Interviewer: What is the starting design, and how does it sit? The target is a DUF2087 domain-containing protein from Devosiaceae: MTDSGPPDPALEKRITRTARCFDATGRLMRWPSRRADQELALWIVWSQLPADGQLSELEVNAMLRTWHDYEDYVLLRRELCDLDLLRRTPDGRIYRRVAREMPADAAALLARIA

The binder is a nanobody of 122 residues: QVQLQESGGGLVQAGGSLRLSCTTSGFTDSIALMSWFRQAPGEEREFVGAIDTSDDRTYYADSVKGRFTISRDNAKNTFYLQMNSLKTEDTAVYYCAAYEPDLRSAGGSRYWGQGTQVTVSS

Structure prediction before any mutation:
């Protein structure tokens, strides 16, 4: 079976819908209403955090603030931690981006908004 | 991509002041956040502060708040760390680091300068 088929129309619609939550410079303008779209958006934010090295909470907050217009970097930080895309020590002093392979649909969204 | 060069380090007495510069070459409009870090011998790198290039909002670690000020001069492609009321505990190699996200790649990056030594004597 070598036929990978045409692009999934439902996936394309979801990618297009989620991409509308980002502005022309790639900042997240609004928090998506659908959970599946929220997760795709969080993968975009994850992809832009440094891949290695430790981050202080101030560094994480400052970086997350550069990725959205609605000033709720605490939401983004907590959501990333809830999905295990970002981990922190129990005292909250050290954060690290969790190494993951970006899912194909998140990679397609990244390409769309870039 | 971005190349960074720190300057302005040196020996200064406690209570004194020193201004560090971080000069960028090439493309400065893609830098989202410019940060300063420091590392004393045998210690882990410590975040000092940062400036958001979109609105010049600054962030400072508690250990330096009120004594250090970050600013920039876009005409000179230069970021500054003004250090006042220096303490011996501020002795370290100071680094600037540019956070330059790139939506066309999956892996945000920081670009680091080579560092400048600051020594505060009592």
């Amino acid at each position: 079976m070598t036929d990978s088929g045409p692009p999934d129309p439902a996936l394309e619609k979801r990618i297009t819908r989620t991409a509308r939550c980002f502005d022309a410079t790639g900042r997240l303008m609004r928090w998506p209403s659908r959970r599946a779209d929220q997760e795709l958006a969080l993968w975009i934010v994850w992809s832009q955090l440094p891949a290695d090295g430790q981050l202080s909470e101030l560094e994480v907050n400052a970086m997350l603030r550069t990725w959205h217009d609605y000033e709720d970097y605490v939401l983004l930080r907590r959501e990333l931690c809830d999905l295990d895309l970002l981990r922190r020590t129990p005292d909250g002093r050290i954060y690290r981006r969790v190494a993951r392979e970006m899912p194909a649909d998140a990679a397609a969204l990244l390409a769309r908004i870039a | 991509q971005v190349q960074l060069q720190e300057s302005g380090g040196g020996l200064v007495q406690a209570g004194g002041s020193l201004r560090l510069s971080c000069t960028t070459s090439g493309f400065t409009d893609s830098i989202a956040l410019m940060s300063w870090f420091r590392q004393a011998p045998g210690e882990e790198r410590e975040f000092v502060g940062a400036i958001d290039t979109s609105d010049d909002r600054t962030y400072y670690a508690d250990s330096v708040k009120g004594r250090f000020t970050i600013s920039r001069d876009n005409a000179k492609n230069t970021f500054y760390l003004q250090m006042n009321s220096l303490k011996t505990e501020d002795t370290a190699v100071y680094y600037c680091a540019a956070y330059e996200p790139d939506l066309r790649s999956a892996g945000g990056s920081r670009y680091w300068g080579q560092g400048t030594q600051v020594t505060v004597s009592s």

Designer: The structures and outcomes here are all computed, by comparing predicted interfaces, and none is measured. Numbering runs sequentially along each chain, without an antibody scheme.

In the binder's CDR3 loop, Y99 hydrogen-bonds to target W67 and the target Q48 backbone, L103 rests against target W67, L110 and A114, and R110 forms a salt bridge with target E59. In CDR2, D52 and D55 pair with target R65. CDR1 meets target A62 and T66, while framework F37 and F47 lie against target E59. This design is our first reference.

Interviewer: Good or bad for binding: L103G/G108S?

Designer: Bad, by prediction. Glycine gives up the leucine's nonpolar contacts, and binder 108 loses its backbone hydrogen bonds to target S47 and L49. Either loss could matter.

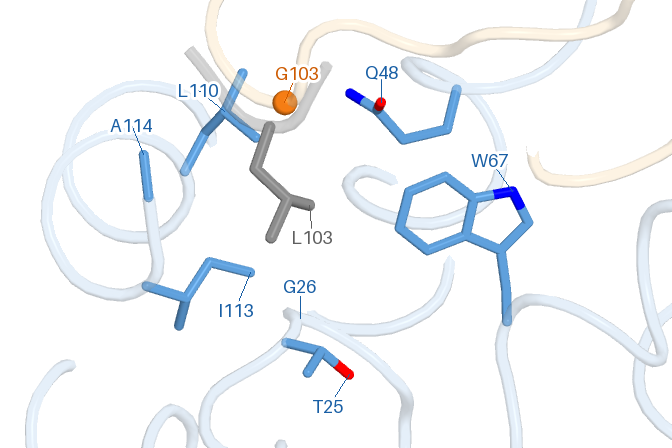
L103G beside target Q48, W67, L110 and A114, with the old side chain gray, the new residue orange and the target blue. Throughout, dashed lines are the polar contacts of just the one model drawn; only those that persist from model to model count as bonds in the text.

Interviewer: Judge the G107S variant: does binding drop?

Designer: No, predicted binding climbs, and this becomes the reference. Both residues make the same backbone hydrogen bond to target S47, so the contacts don't explain the gain. Serine may make the loop less floppy.

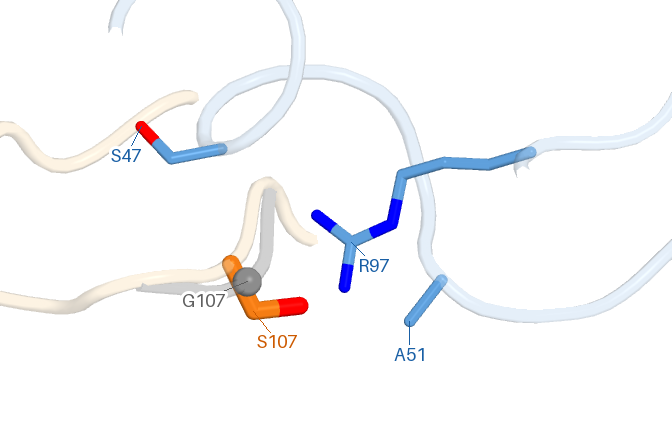
G107S with target S47, A51 and R97.

Interviewer: Does binding get worse or better with A106N?

Designer: Most likely neither, the prediction says, so alanine stays. The backbone bond to target R97 persists, binder G108 loses one to target S47, and the new amide finds no partner.

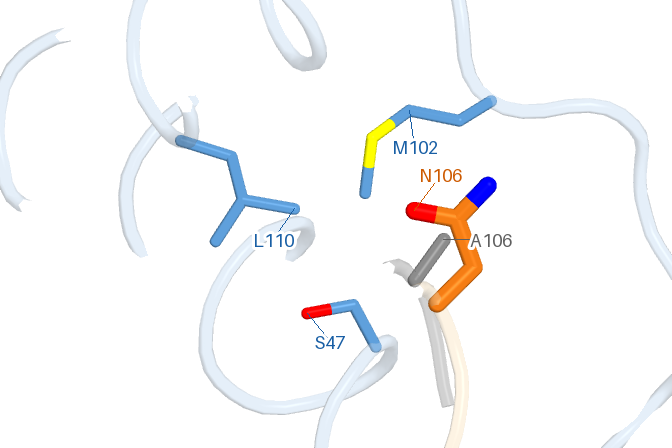
A106N with target S47, M102 and L110.

Interviewer: Is binding impaired by A32R/G108P?

Designer: Not at all; it's predicted to be enhanced, and both mutations join the reference. Arginine keeps the contact with target T66 and reaches on to target W67 and the T25 backbone. Binder 107 and 108 lose their bonds to target S47. The longer reach may help, or proline's stiffening of the loop, but this variant cannot separate them.

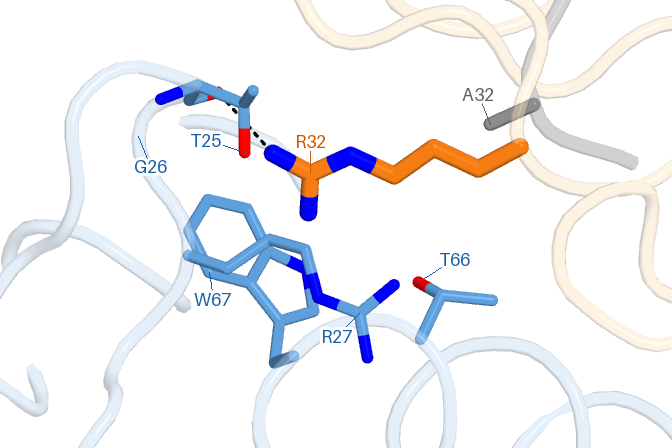
A32R with target T25, T66 and W67.

Interviewer: Does the Y59D/R110F variant lose affinity?

Designer: Yes, much of the predicted affinity is lost. Aspartate drops the tyrosine's contact with target A62. Phenylalanine lies against target P50, L55 and M63 but cannot pair with target E59. Which change costs more is unclear.

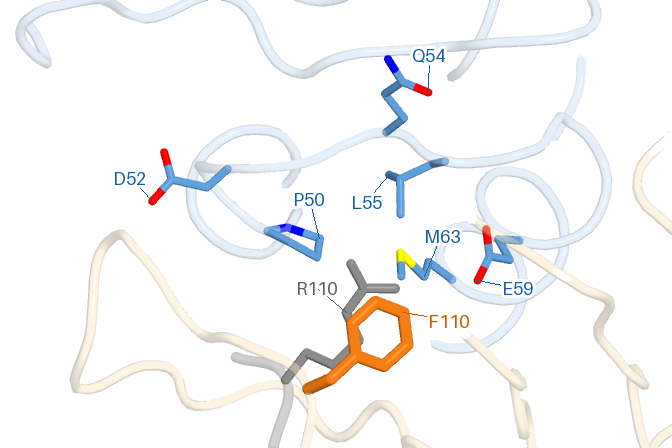
R110F with target P50, L55, E59 and M63.

Interviewer: Good or bad for binding: D52E/D55N/Y99F/R110F?

Designer: Very bad, as modelled. Binder E52 still pairs with target R65, but the salt bridges from binder 55 and 110 vanish. Phenylalanine at 99 lacks tyrosine's hydroxyl and loses the hydrogen bonds to target Q48 and W67.

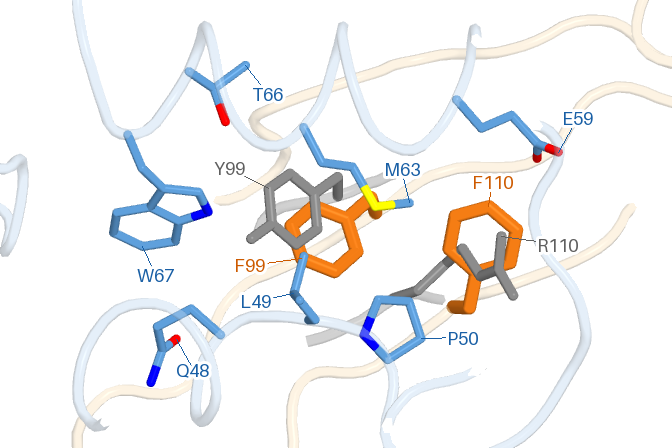
Y99F/R110F with target Q48, E59, M63 and W67.

Interviewer: Judge Y99T by itself: does binding drop?

Designer: Yes, predicted binding drops steeply. Threonine only grazes target P50 and M63, and bonds to neither Q48 nor W67 on the target. It has a hydroxyl, but apparently on too short a side chain.

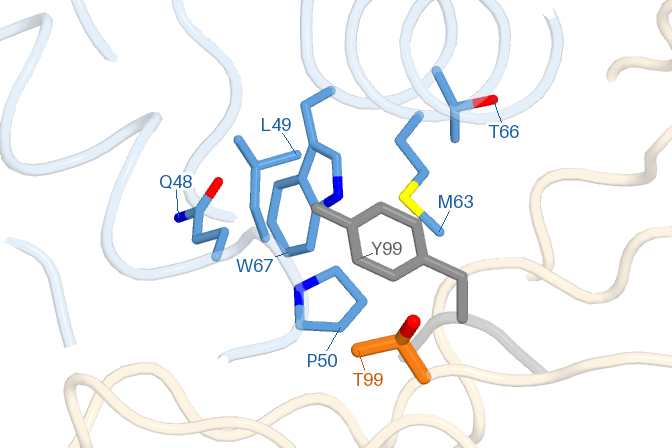
Y99T with target Q48, P50, M63 and W67.

Interviewer: Can you tell whether binding gets worse or better with R32Q/D55N/R57K/Y99F?

Designer: Much worse, by prediction. Binder Q32 no longer reaches target T25 or W67, and binder N55 and K57 let go of target R65. Binder F99 nestles against target Q48, L49, P50 and M63, but without the tyrosine's hydrogen bonds.

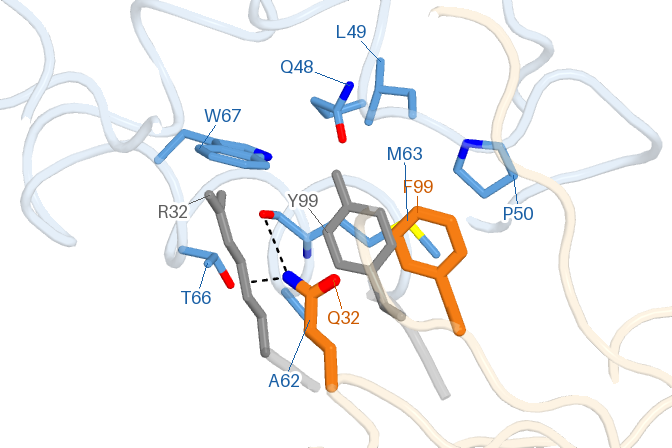
Y99F/R32Q with target Q48, M63, T66 and W67.

Interviewer: Is binding impaired by D52Q/S54D/D102Y/R110Y?

Designer: Yes, severely impaired in the model. Binder D54 gains a salt bridge with target R27, but those from binder 52 and 110 give way to neutral side chains making hydrogen bonds. Binder 102 also loses its backbone bond to target Q48. A new charge pair doesn't guarantee a better interface.

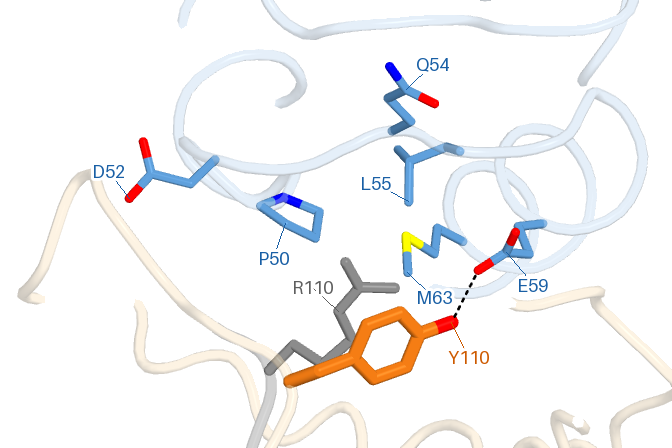
R110Y with target P50, E59 and M63.

Interviewer: Does the R32T/Y59F/Y99L/R110E variant lose affinity?

Designer: Yes, computed affinity falls a long way. Leucine touches target P50 and W67, but its side chain cannot hydrogen-bond. Threonine bonds to target W67 while losing target T25, and phenylalanine shifts from target L58 toward R65. Glutamate replaces the partner of target E59 with a like charge, which may add to the cost.

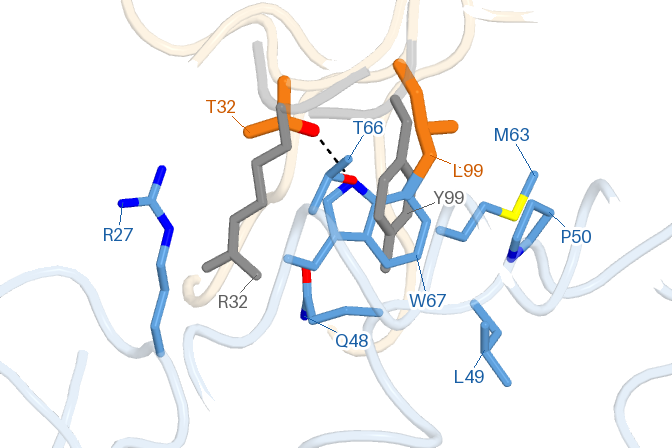
Y99L/R32T with target Q48, P50, T66 and W67.

Interviewer: Good or bad for binding: R32S/D52E/R57K/Y99V?

Designer: Predicted to be very bad. The CDR2 swaps keep their charges and their contact with target R65. Serine and valine, though, merely brush target T66 and M63 respectively, so I suspect those shortened side chains.

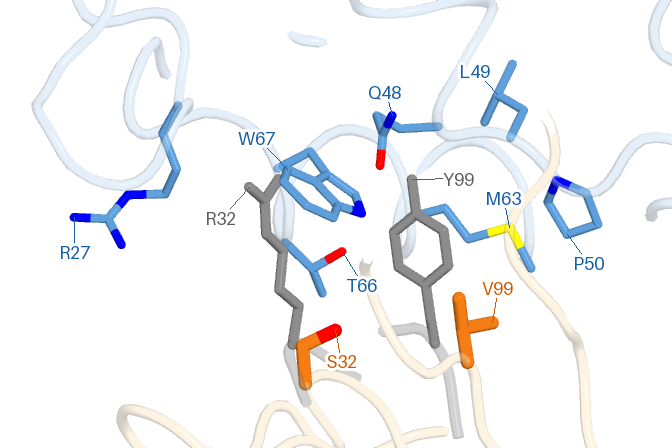
R32S/Y99V with target Q48, M63, T66 and W67.

Interviewer: Judge the M34L/D102N variant: does binding drop?

Designer: No, it's expected to hold steady, and the reference is unchanged. Binder 34 makes no lasting contact with the target either way. Binder 102 holds target Q48 through its backbone, which asparagine does too.

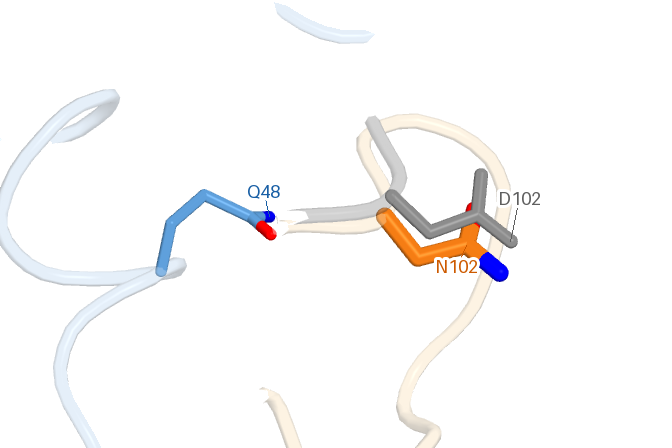
D102N with target Q48.

Interviewer: Does binding get worse or better with M34L/D102N/A106G/R110Q?

Designer: Better, by prediction, and all four mutations enter the reference. Glutamine gives up the salt bridge to target E59, so that pair is dispensable here, and binder G106 only skims the surface. Meanwhile binder P108 settles against target Q48 and L49, and binder R57 pairs with target E71. Since M34L/D102N alone is neutral, A106G, R110Q or the combination may let the loop seat better.

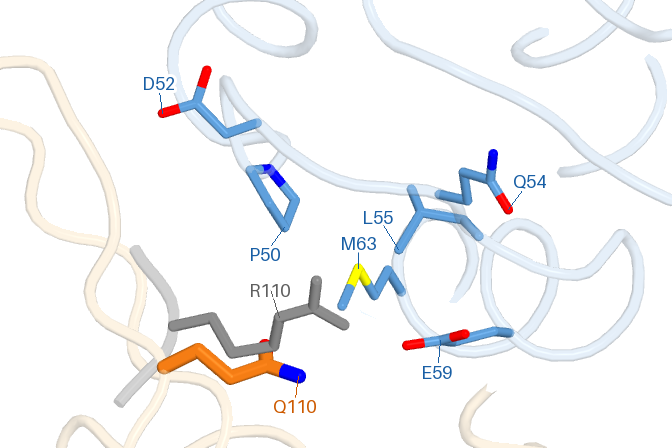
R110Q with target P50, E59 and M63.

Interviewer: Is binding impaired by Y59D/N102G?

Designer: Yes, heavily, as computed. Aspartate gains a salt bridge to target R65 but abandons target L58 and A62. Glycine keeps the backbone bond to target Q48, although binder P101 slips off that residue. Lost aromatic packing or a looser loop could be responsible.

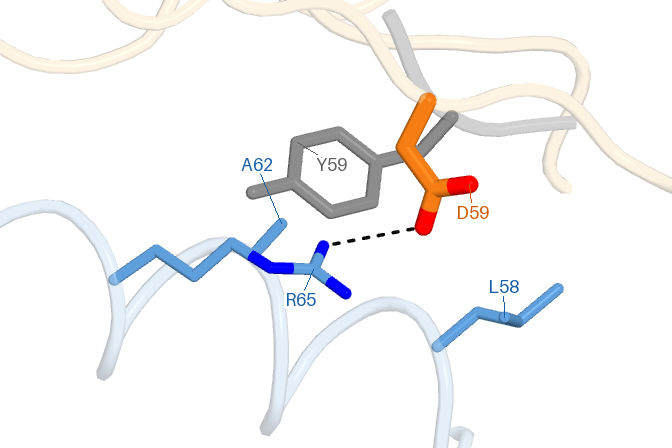
Y59D with target L58, A62 and R65.

Interviewer: Does the Y99M variant lose affinity?

Designer: Yes, the predicted loss is large. Methionine still lies against target M63, but the hydrogen bonds to target Q48 and W67 are gone. Nonpolar bulk alone seems insufficient here.

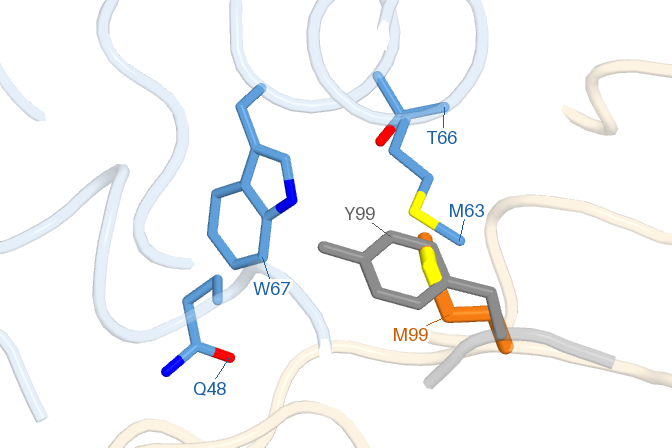
Y99M with target Q48, M63 and W67.

Interviewer: Good or bad for binding: L103N?

Designer: Very bad, in the prediction. Leucine fits a largely nonpolar patch formed by target W67, L110, I113 and A114. Asparagine is similar in size but makes only glancing contact, probably because its polar amide is poorly suited to that surface.

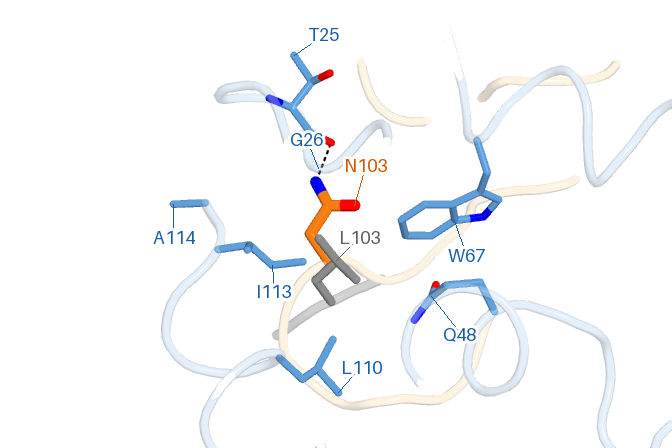
L103N with target W67, L110, I113 and A114.

Interviewer: Judge the R57W variant: does binding drop?

Designer: No, modelled binding holds steady, and arginine stays. Tryptophan still leans on target R65. It loses the salt bridge to target E71 but also removes a positive charge beside target R65, and those effects may cancel.

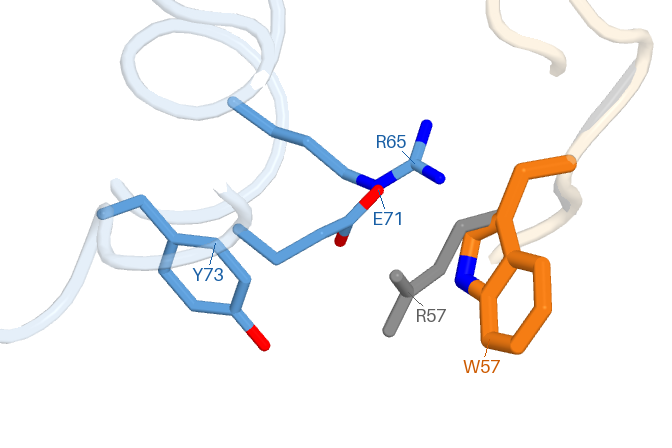
R57W with target R65, E71 and Y73.

Interviewer: Can you tell whether binding gets worse or better with L33I/D52H/R57Q/P108Q?

Designer: Far worse, the prediction says. Binder I33 and Q108 keep the earlier contacts, but binder 52 and 57 lose their salt bridges to target R65 and E71. Binder R32 also loses its hold on target W67 and the T25 and T66 backbones. No single mutation can be blamed.

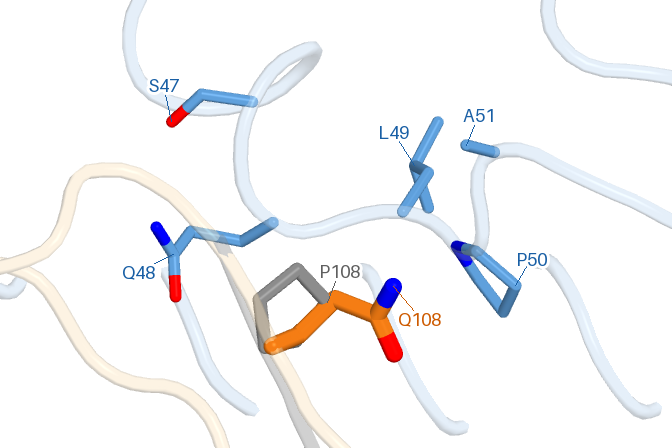
P108Q with target Q48, L49 and P50.

Interviewer: Which design comes out best overall?

Designer: The one carrying A32R/M34L/D102N/A106G/G107S/G108P/R110Q. It is predicted to bind far better than the start, with a confidently modelled interface. Its sequence is: QVQLQESGGGLVQAGGSLRLSCTTSGFTDSIRLLSWFRQAPGEEREFVGAIDTSDDRTYYADSVKGRFTISRDNAKNTFYLQMNSLKTEDTAVYYCAAYEPNLRSGSPSQYWGQGTQVTVSS

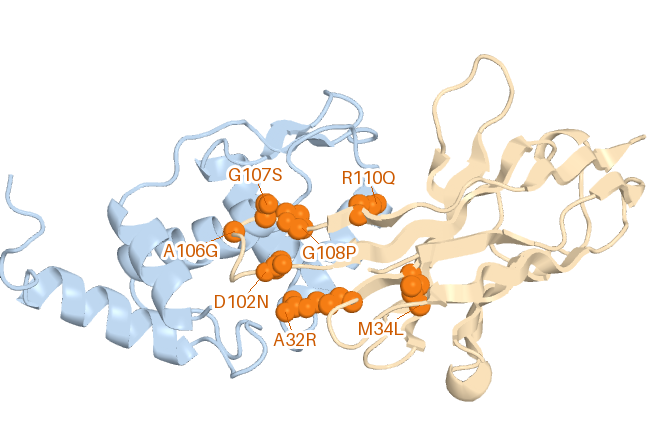
The whole final complex, with the target pale blue, the binder pale orange and side chains that differ from the start as orange spheres.

Interviewer: What does this target want from a binder?

Designer: The predictions most clearly favor two CDR3 anchors. One is tyrosine at binder 99, with its ring against target M63 and hydrogen bonds to target Q48 and W67. The other is a nonpolar side chain, here leucine, at binder 103, facing target W67, L110, I113 and A114. Serine is also favored over glycine at binder 107.

On weaker evidence, from combined mutations, they favor the binder's arginine at 32 with proline at 108, aspartates at 52 and 55 facing target R65, and tyrosine at 59 against target L58 and A62. Binder 57 tolerates tryptophan, and binder 110 can be glutamine.

They argue against shortening binder Y99 or removing its hydroxyl, and against making binder L103 polar or tiny. Aspartate at binder 59 and aromatic rings at binder 110 also deserve caution: every variant carrying them fares far worse in the predictions, though always alongside other mutations.